The target, a bacterial HEPN domain-containing protein: MKDKSDIVKAWIRKAENDLINATNSINIKPKPPLDTVCFHAQQCAEKYLKAYLVQCGINFEKTHDLGELVLLAAKVDGDFQEIIDISEKLTDYAVDIRYPLLLEEPTEEEARETIEMAEKIKEFVLSKLPR

The starting binder, an antibody Fv: VH: QVQLQQSDAELVKPGASVKISCKASGYPVTIEEIHWAKQKPEQGLEWIGYIDLKSGSTKYNEKFKGKATLTADKSSSTAYMQLNSLTSEDSAVYFCKRLSSGHWGQGTTLTVSS VL: DIQMTQSPASLSVSVGETVTITCRASENVRYNLAWYQQKQGKSPQLLVYAISLLADGVPSRFSGSGSGTQYSLKINSLQSEDFGSYYCQHSRFLRLTFGGGTRLEIK

Computed backbone of the complex, before any changes:
């Protein structure tokens, strides 16, 4: 069967696809789909965190709550406290999009912020993975 | 080792301006938000705002808009806070801190006195 | 703005007692809740983050708890080195608000 390294690489590849979608979609004219940008930014971060948890052999539930994933990681490496706040904020954007009863659309500034947050989480997780 | 090193105490006159520095060092620095807080003697902590050292983006507590200006020098990993139009109410210890829940600088005492 | 109401403002207690400090937030702050200890003339030191996770090197006599809008810091078997000021802080939405603080004095 696929080993842990293969599974970690698969999560990262899918995370990178989400980042590509977010960074390309925010440049769509005349009206970028800003909610979709935020969704893909959150999915990028989620998949990077899941890649880390797989690397550590930590089971996790099906969730889109980045704070919960970070708390699991923090039990192994306390440095993950560094990203709890940005992970919580990024989760909020994803919750709103998945439930259309929350109809307030993000601003372009907010969408760009979610990409920045996803990139910070990506860089942080990559710094914790073996080469 | 101090991960956030702040500039020395300042004694200034009312109406002047002052610029306090916070040099980040320490390894690794993946998240580069520097937050600032004010503490008057024997009183609590007030959040002033933050700056992202990579992007230069800032957010301010509304109470400090116009009083404080946050800037950064990315190449030296140094954040700056300028306080303008100083009055005795600005006499306090000012702290920088990394992240919303992370490490703190040692504090910079500002005394505004005629 | 999310307000943080910390109580009590001060306590005089003896070594060996158990102390509970509370913070009430005007809204749910989720995992964005921390506790700091500050000795006179020093910078605050992180005790607890994410409601209940102890920072490195913090003794197990400290514990954090809470959910929704109410959070607590508990100190079991108070030691002489525990006197000082304590602050809760939320960081919801990357904005910070501190509780008013609790001064813990040795009786």
């Amino acid at each position: 069967m696929k080993d842990k390294s293969d599974i970690v690489k698969a999560w990262i590849r899918k995370a990178e696809n989400d980042l590509i979608n977010a960074t390309n979609s925010i440049n769509i004219k005349p009206k970028p789909p800003l909610d979709t940008v935020c969704f893909h930014a959150q999915q990028c971060a989620e998949k990077y965190l899941k890649a880390y948890l797989v690397q550590c052999g930590i089971n996790f539930e099906k969730t889109h709550d980045l704070g919960e994933l970070v708390l699991l990681a923090a039990k192994v490496d306390g440095d993950f406290q560094e990203i709890i706040d940005i992970s919580e904020k990024l989760t909020d954007y994803a919750v709103d999009i998945r439930y259309p009863l929350l109809l307030e659309e993000p601003t372009e500034e907010e969408a760009r912020e979610t990409i920045e947050m996803a990139e910070k989480i990506k860089e942080f997780v990559l710094s914790k993975l073996p080469r | 080792q101090v991960q956030l090193q702040q500039s020395d105490a300042e004694l200034v006159k009312p109406g002047a301006s002052v610029k306090i520095s916070c040099k980040a060092s320490g390894y690794p620095v993946t998240i580069e938000e520097i937050h600032w807080a004010k503490q008057k003697p024997e009183q609590g902590l007030e959040w002033i705002g933050y700056i992202d050292l990579k992007s230069g983006s800032t957010k301010y507590n509304e109470k400090f808009k116009g009083k404080a200006t946050l800037t950064a020098d990315k190449s030296s990993s140094t954040a700056y806070m300028q306080l303008n139009s100083l009055t005795s109410e600005d006499s306090a210890v000012y702290f920088c801190k990394r992240l919303s829940s992370g490490h703190w600088g040692q504090g910079t005492t500002l005394t505004v006195s005629s | 703005d999310i307000q943080m109401t910390q109580s009590p403002a001060s306590l005089s207690v003896s070594v060996g007692e158990t102390v509970t400090i509370t913070c009430r937030a005007s809204e749910n702050v989720r995992y964005n809740l921390a506790w700091y200890q500050q000795k006179q003339g020093k910078s605050p030191q992180l005790l607890v983050y994410a409601i209940s996770l102890l920072a490195d090197g913090v003794p197990s006599r400290f514990s954090g708890s809470g959910s929704g809008t109410q959070y607590s810091l508990k100190i079991n078997s108070l030691q002489s080195e525990d006197f000082g000021s304590y602050y809760c802080q939320h960081s919801r939405f990357l904005r910070l608000t501190f509780g008013g603080g609790t001064r813990l004095e040795i009786k």

The site is largely helical and rich in acidic side chains. The light chain covers G67, E68, L71 and the stretch from Q81 to D92, and reaches the loop residue D65. The heavy chain meets E82, I83 and D85, and extends to K120, E123 and F124. Binder residues carry the prefix H: for heavy or L: for light, and target residues have none. Numbering runs sequentially along each chain rather than following an antibody scheme.

All structures and outcomes here are computed, not measured. Each round mutates the best design so far, called the parent, and compares the result with it.

Round 1 tests L:R92->K. The mutant should bind the target more avidly than the parent. The arginine in CDR-L3 forms salt bridges with E88 and D92, whereas the lysine only grazes D92. Elsewhere, L:Y31 picks up a hydrogen bond to E68. That bond may help, but the contacts do not readily explain why giving up salt bridges pays. L:K92 is carried forward.

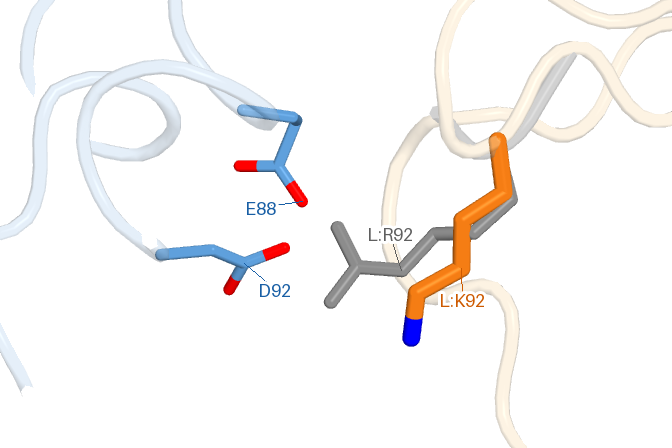
L:R92->K beside target E88 and D92, with the old side chain in gray, the new one in orange and target residues in blue. In every panel, a dashed line is a polar contact in that particular model; a bond that most other predictions lack is treated as absent in the text.

Round 2 tries L:R30->I + L:S91->L, and the predicted call is sharply reduced binding. In the parent, L:R30 pairs with D65 and E88, and L:S91 hydrogen-bonds to D85. The variant has no reliable pose, so its contacts are unknown. Both mutations put hydrocarbon where a polar group faced a carboxylate, and either could be responsible.

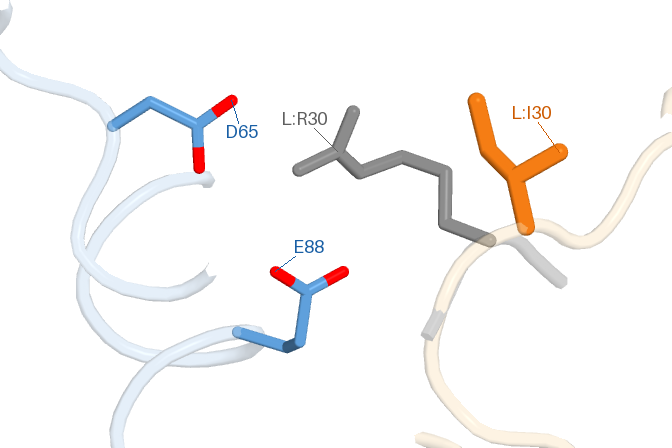
L:R30->I overlaid on the parent's pose, with target D65 and E88.

Round 3 brings H:S100->N + L:A50->Q + L:L53->A, predicted to make a much worse binder than the parent. H:S100 normally hydrogen-bonds to D85, while L:A50 and L:L53 rest against L71. The variant cannot be placed with confidence. A larger polar residue and a shortened leucine may spoil the nonpolar fit around L71, though the asparagine could also contribute.

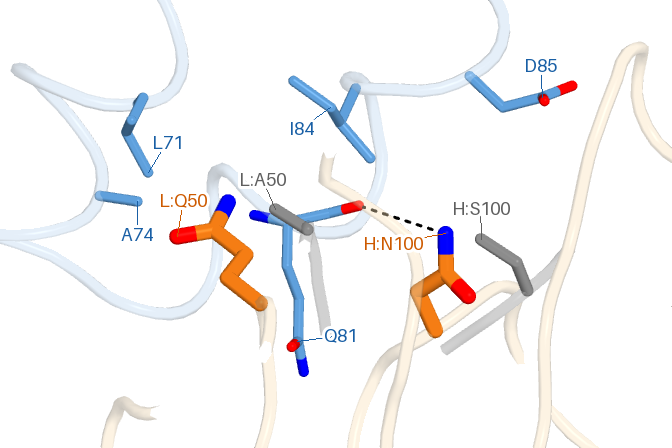
H:S100->N and L:A50->Q with target L71, A74, Q81, I84 and D85.

In round 4, with H:S100->T, predicted affinity is maintained. Threonine keeps the hydroxyl and the hydrogen bond to D85, and it also lies against that residue. There seems to be room for an extra methyl group but little reward for it, so the parent stays.

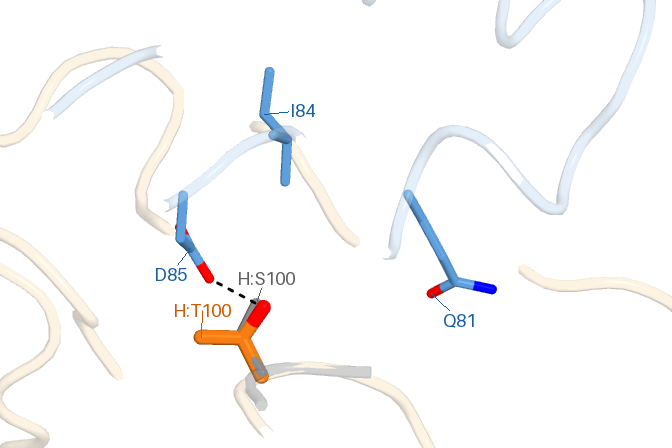
H:S100->T with target Q81, I84 and D85.

In round 5, H:L99->V + L:N32->T makes the modelled interaction stronger. H:L99 only brushes E82, and the valine has no lasting target contact. L:T32 keeps the asparagine's packing against E88 but gives up its hydrogen bond to D85. Meanwhile, contact with I84 passes from L:Y31 to L:Y49. The smaller, beta-branched side chains may let the loops settle differently, but neither mutation can be credited alone. Both enter the parent.

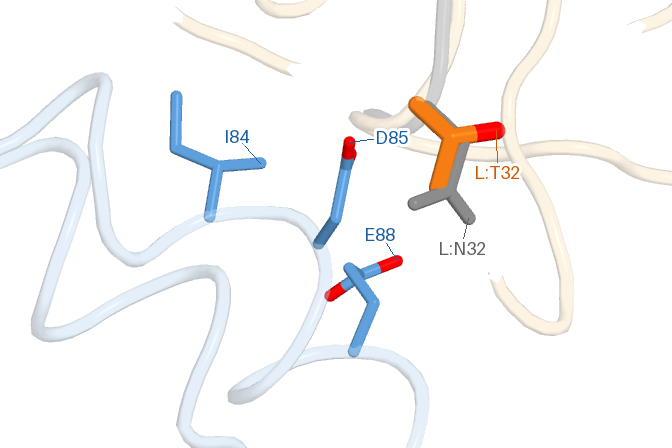
L:N32->T with target I84, D85 and E88.

In round 6, the binder carrying H:V29->S + L:R30->S shows a large loss of predicted affinity. H:V29 has only a glancing contact with E82, and its replacement has no steady one. L:S30 can hydrogen-bond to E88, but the arginine's salt bridges to D65 and E88 are gone, and new packing of L:L53 on L71 does not make up the difference. A short, neutral side chain is probably a poor substitute at this acidic spot.

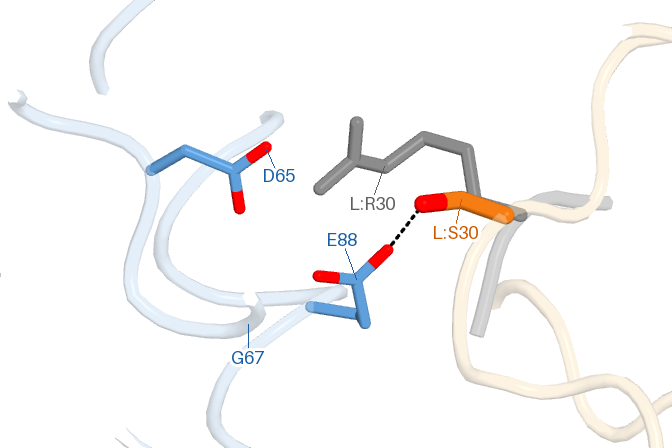
L:R30->S with target D65, G67 and E88.

Round 7 combines H:V99->L + L:R30->S + L:T32->Y. This mutant should bind far less avidly than the parent, and it yields no trustworthy pose. It restores the original leucine, again removes the arginine that pairs with D65 and E88, and puts a large ring where threonine sits against E88. Crowding is plausible, but the missing arginine might be enough.

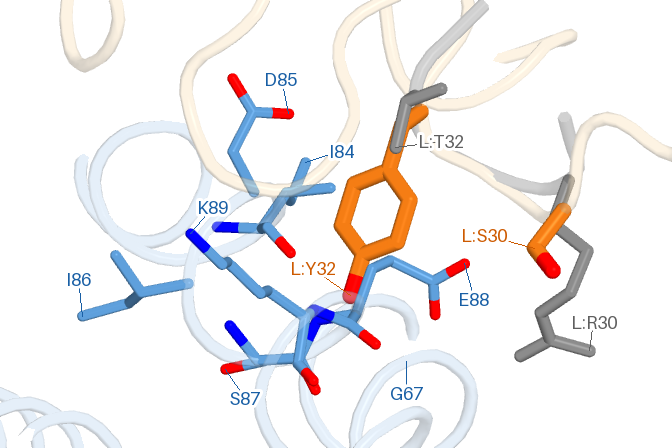
L:T32->Y and L:R30->S overlaid on the parent's pose, with target G67 and I84 through K89.

Round 8 tests H:T30->H + H:G102->Q + L:Y31->F, which is predicted to do essentially nothing to binding. H:H30 turns a faint touch on E123 into packing against E123, F124 and S127, and H:Q102 just reaches Q81. L:F31 loses the hydrogen bond to E68 but still covers G67, E68, L71 and E88. The ring may matter more than its hydroxyl, although gains and losses could be cancelling. None of these mutations is kept.

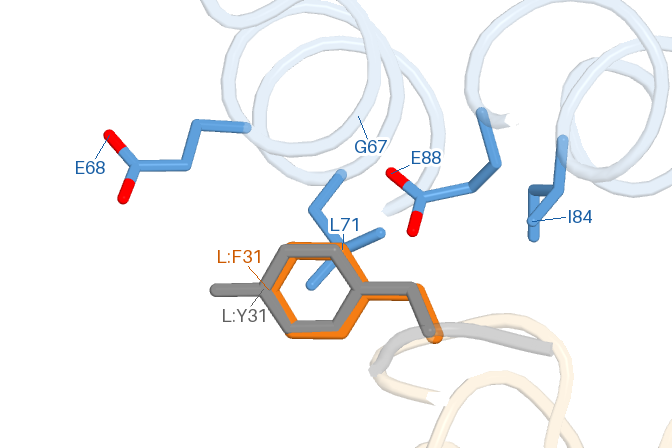
L:Y31->F with target G67, E68, L71, I84 and E88.

In round 9, the L:Y31->H + L:L94->I variant is expected to be about as good a binder as the parent. Histidine keeps a flat ring against G67, L71 and E88 and hydrogen-bonds to E68 and E88. Isoleucine touches D85, I86 and K89 just as leucine does. Elsewhere, H:I31 gains contact with K120, while H:S100 loses its bond to D85 and L:A50 leaves L71. These trades appear to balance, and the parent is unchanged.

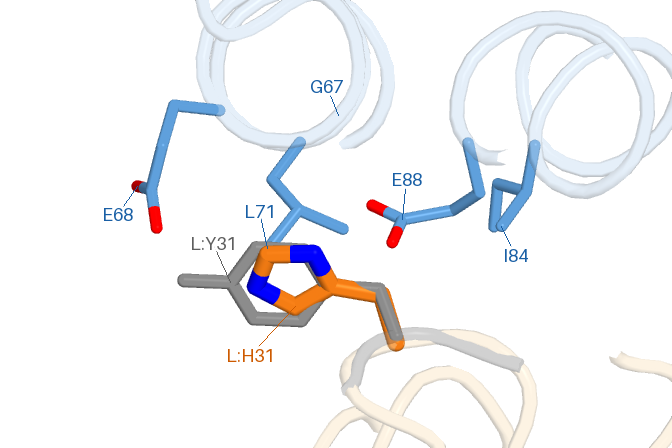
L:Y31->H with target G67, E68, L71, I84 and E88.

In round 10, with L:S91->F, predicted affinity drops steeply. The serine hydrogen-bonds to D85, and the mutant has no dependable pose. Phenylalanine cannot make that bond and needs much more space, so both lost polarity and crowding are likely causes. This single mutation also suggests that L:S91->L could have contributed in round 2.

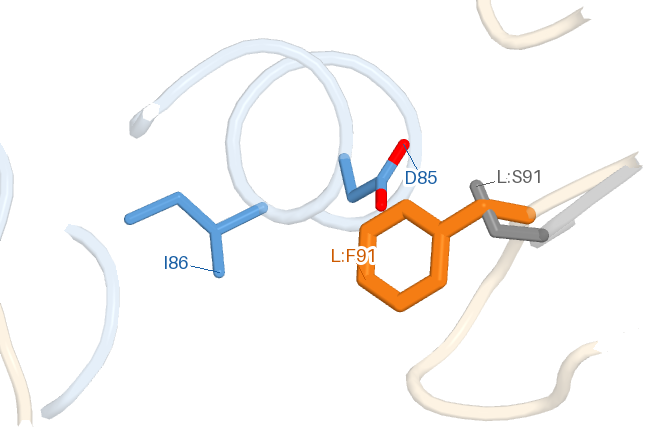
L:S91->F overlaid on the parent's pose, with target D85 and I86.

In round 11, H:S57->K makes the modelled interaction neither stronger nor weaker. Neither serine nor lysine at this CDR-H2 position holds a contact with the target. Extra positive charge seems to offer little unless it finds a partner, and the mutation is dropped.

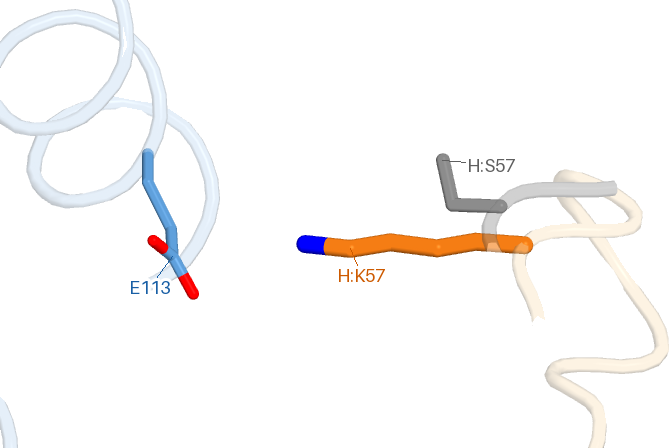
H:S57->K with target E113.

In round 12, the binder carrying L:Y31->N shows a major loss of predicted affinity. The tyrosine spreads over G67, E68, L71 and E88 and hydrogen-bonds to E68, while the mutant cannot be positioned reliably. Asparagine can form hydrogen bonds but lacks a broad, flat face. Since the phenylalanine and histidine variants hold up, the ring is probably what this position needs.

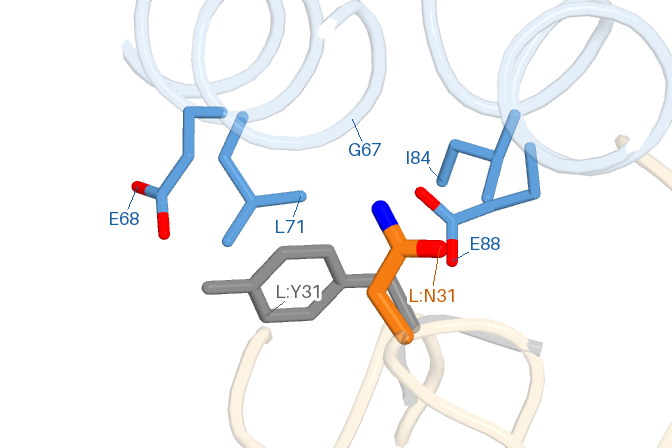
L:Y31->N overlaid on the parent's pose, with target G67, E68, L71, I84 and E88.

Round 13 tries H:V29->S + H:E32->Q + H:E33->P. The mutant should bind about as the parent does. H:S29 loses the valine's slight touch on E82. Unlike the glutamate it replaces, H:Q32 engages E82, packing against it and hydrogen-bonding to its side chain and backbone. However, proline removes the H:E33 salt bridge to K120, and H:I31 leaves I83. H:K59 also no longer sits near the like-charged K89. The effects may offset one another, and the parent stands.

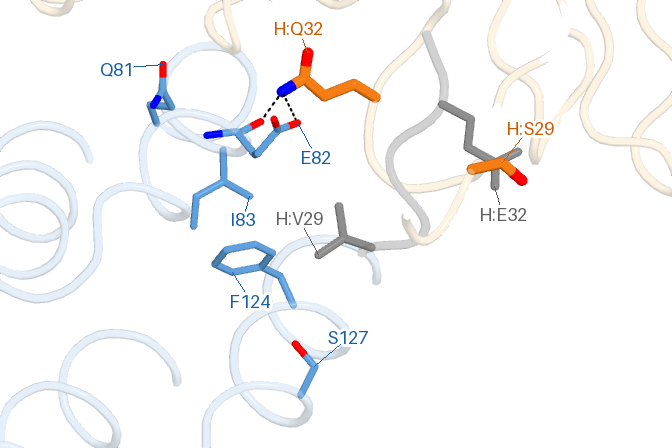
H:E32->Q and H:V29->S with target Q81, E82, I83, F124 and S127.

Round 14 tests H:R98->Q + L:R30->Y, and the predicted call is greatly reduced binding. No credible pose emerges. In the parent, H:R98 forms a salt bridge with E82, and L:R30 does so with D65 and E88. Both replacements are neutral, which probably weakens the match to this acidic surface. The cost of losing H:R98 cannot be separated out.

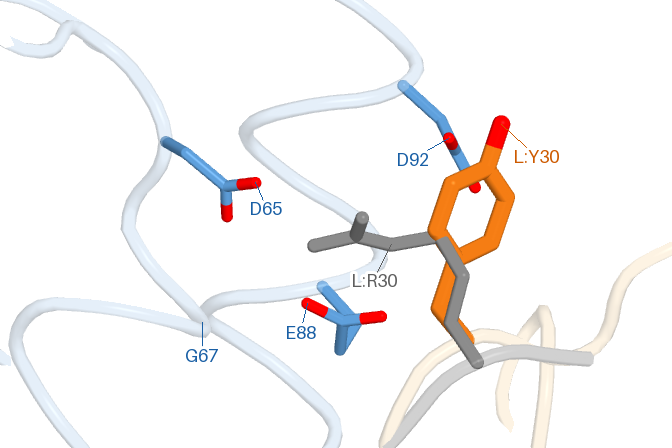
L:R30->Y overlaid on the parent's pose, with target D65, G67, E88 and D92.

In round 15, the H:V29->S variant is predicted to be as good a binder as the parent. A hydrogen bond to E82 replaces the valine's marginal contact, without enough benefit to be kept. The result clarifies round 6, which has the same parent: because this mutation is harmless alone, L:R30->S is the likely source of that loss.

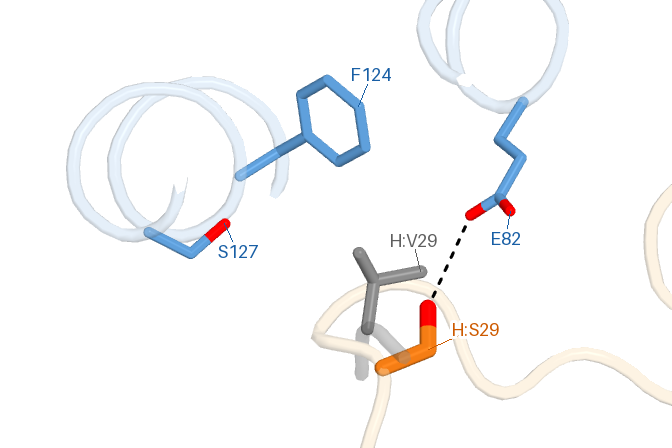
H:V29->S with target E82, F124 and S127.

In round 16, with H:S101->Q + L:Y31->S + L:L94->F, predicted affinity falls a long way. The binder shifts on the target. L:S31 hydrogen-bonds to E88 but lacks the tyrosine's contacts with E68 and L71. L:F94 lies against D92, Y93 and L103 instead of D85, I86 and K89, and H:Q101 skims D85 where the serine skimmed Q81. H:T30 and H:I31 move onto I86, and H:D52 loses its salt bridge to K120. Removing the ring at L:31 fits round 12, but added bulk at L:94 or H:101 may also drive the shift.

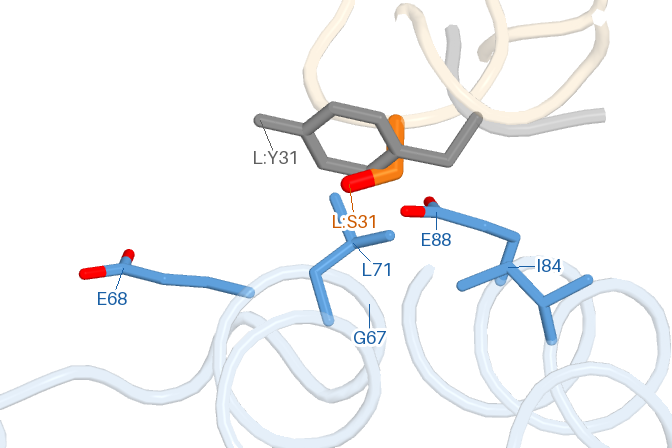
L:Y31->S with target G67, E68, L71, I84 and E88.

In round 17, H:S100->A + H:G102->S + L:Y49->W makes the modelled interaction stronger. The tryptophan, a framework residue, keeps the tyrosine's contacts with Q81 and I84 and extends to A74. H:A100 has no hydroxyl but hydrogen-bonds to D85 through its backbone, and H:S102 lightly touches Q81. In addition, H:S101 gains a backbone hydrogen bond to Q81, and H:I31 packs against E82 and K120. Broader aromatic coverage and a better seated CDR-H3 are both plausible explanations. All three mutations are kept.

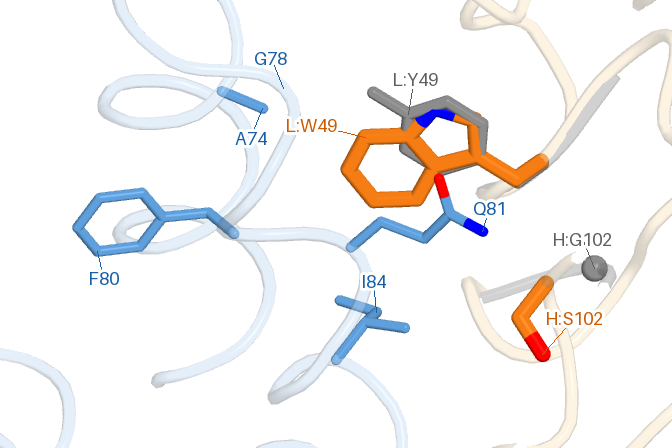
L:Y49->W and H:G102->S with target A74, G78, F80, Q81 and I84.

This variant is the best design overall. It carries H:L99->V + H:S100->A + H:G102->S + L:N32->T + L:Y49->W + L:R92->K, has a confidently modelled interface, and is predicted to bind far better than the starting Fv.

Its sequence: VH: QVQLQQSDAELVKPGASVKISCKASGYPVTIEEIHWAKQKPEQGLEWIGYIDLKSGSTKYNEKFKGKATLTADKSSSTAYMQLNSLTSEDSAVYFCKRVASSHWGQGTTLTVSS VL: DIQMTQSPASLSVSVGETVTITCRASENVRYTLAWYQQKQGKSPQLLVWAISLLADGVPSRFSGSGSGTQYSLKINSLQSEDFGSYYCQHSKFLRLTFGGGTRLEIK

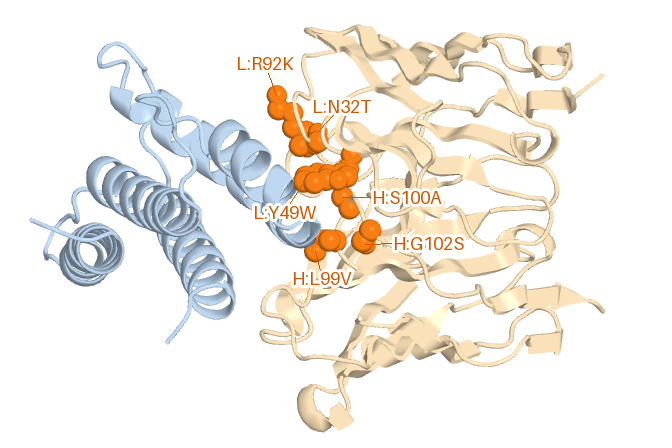
The whole final complex, with the target in pale blue, the binder in pale orange and side chains that differ from the start as orange spheres.

For this target, the predictions favor a few well-placed polar anchors beside aromatic packing. The clearest preferences are arginine at L:30 for D65 and E88, a ring at L:31 over G67, E68 and L71, and a small hydrogen-bonding residue at L:91 for D85. Tryptophan at L:49 against A74, Q81 and I84, small residues at H:100 and threonine at L:32 also feature, though the gains involving them come from combined mutations. Nonpolar L:A50 and L:L53 cover L71, and leucine or isoleucine suits L:94. On the heavy side, the best design keeps H:R98 paired with E82, H:E33 and H:D52 with K120, and H:K54 with E123, although none is tested alone.

The predictions argue against neutralizing L:30, replacing the L:31 ring with a small polar side chain, or putting a bulky hydrophobe at L:91. They also give no reason to add charge or hydrogen bonds indiscriminately: H:K57 and H:S29 bring no clear gain, and lysine is preferred at L:92 even though arginine forms salt bridges there.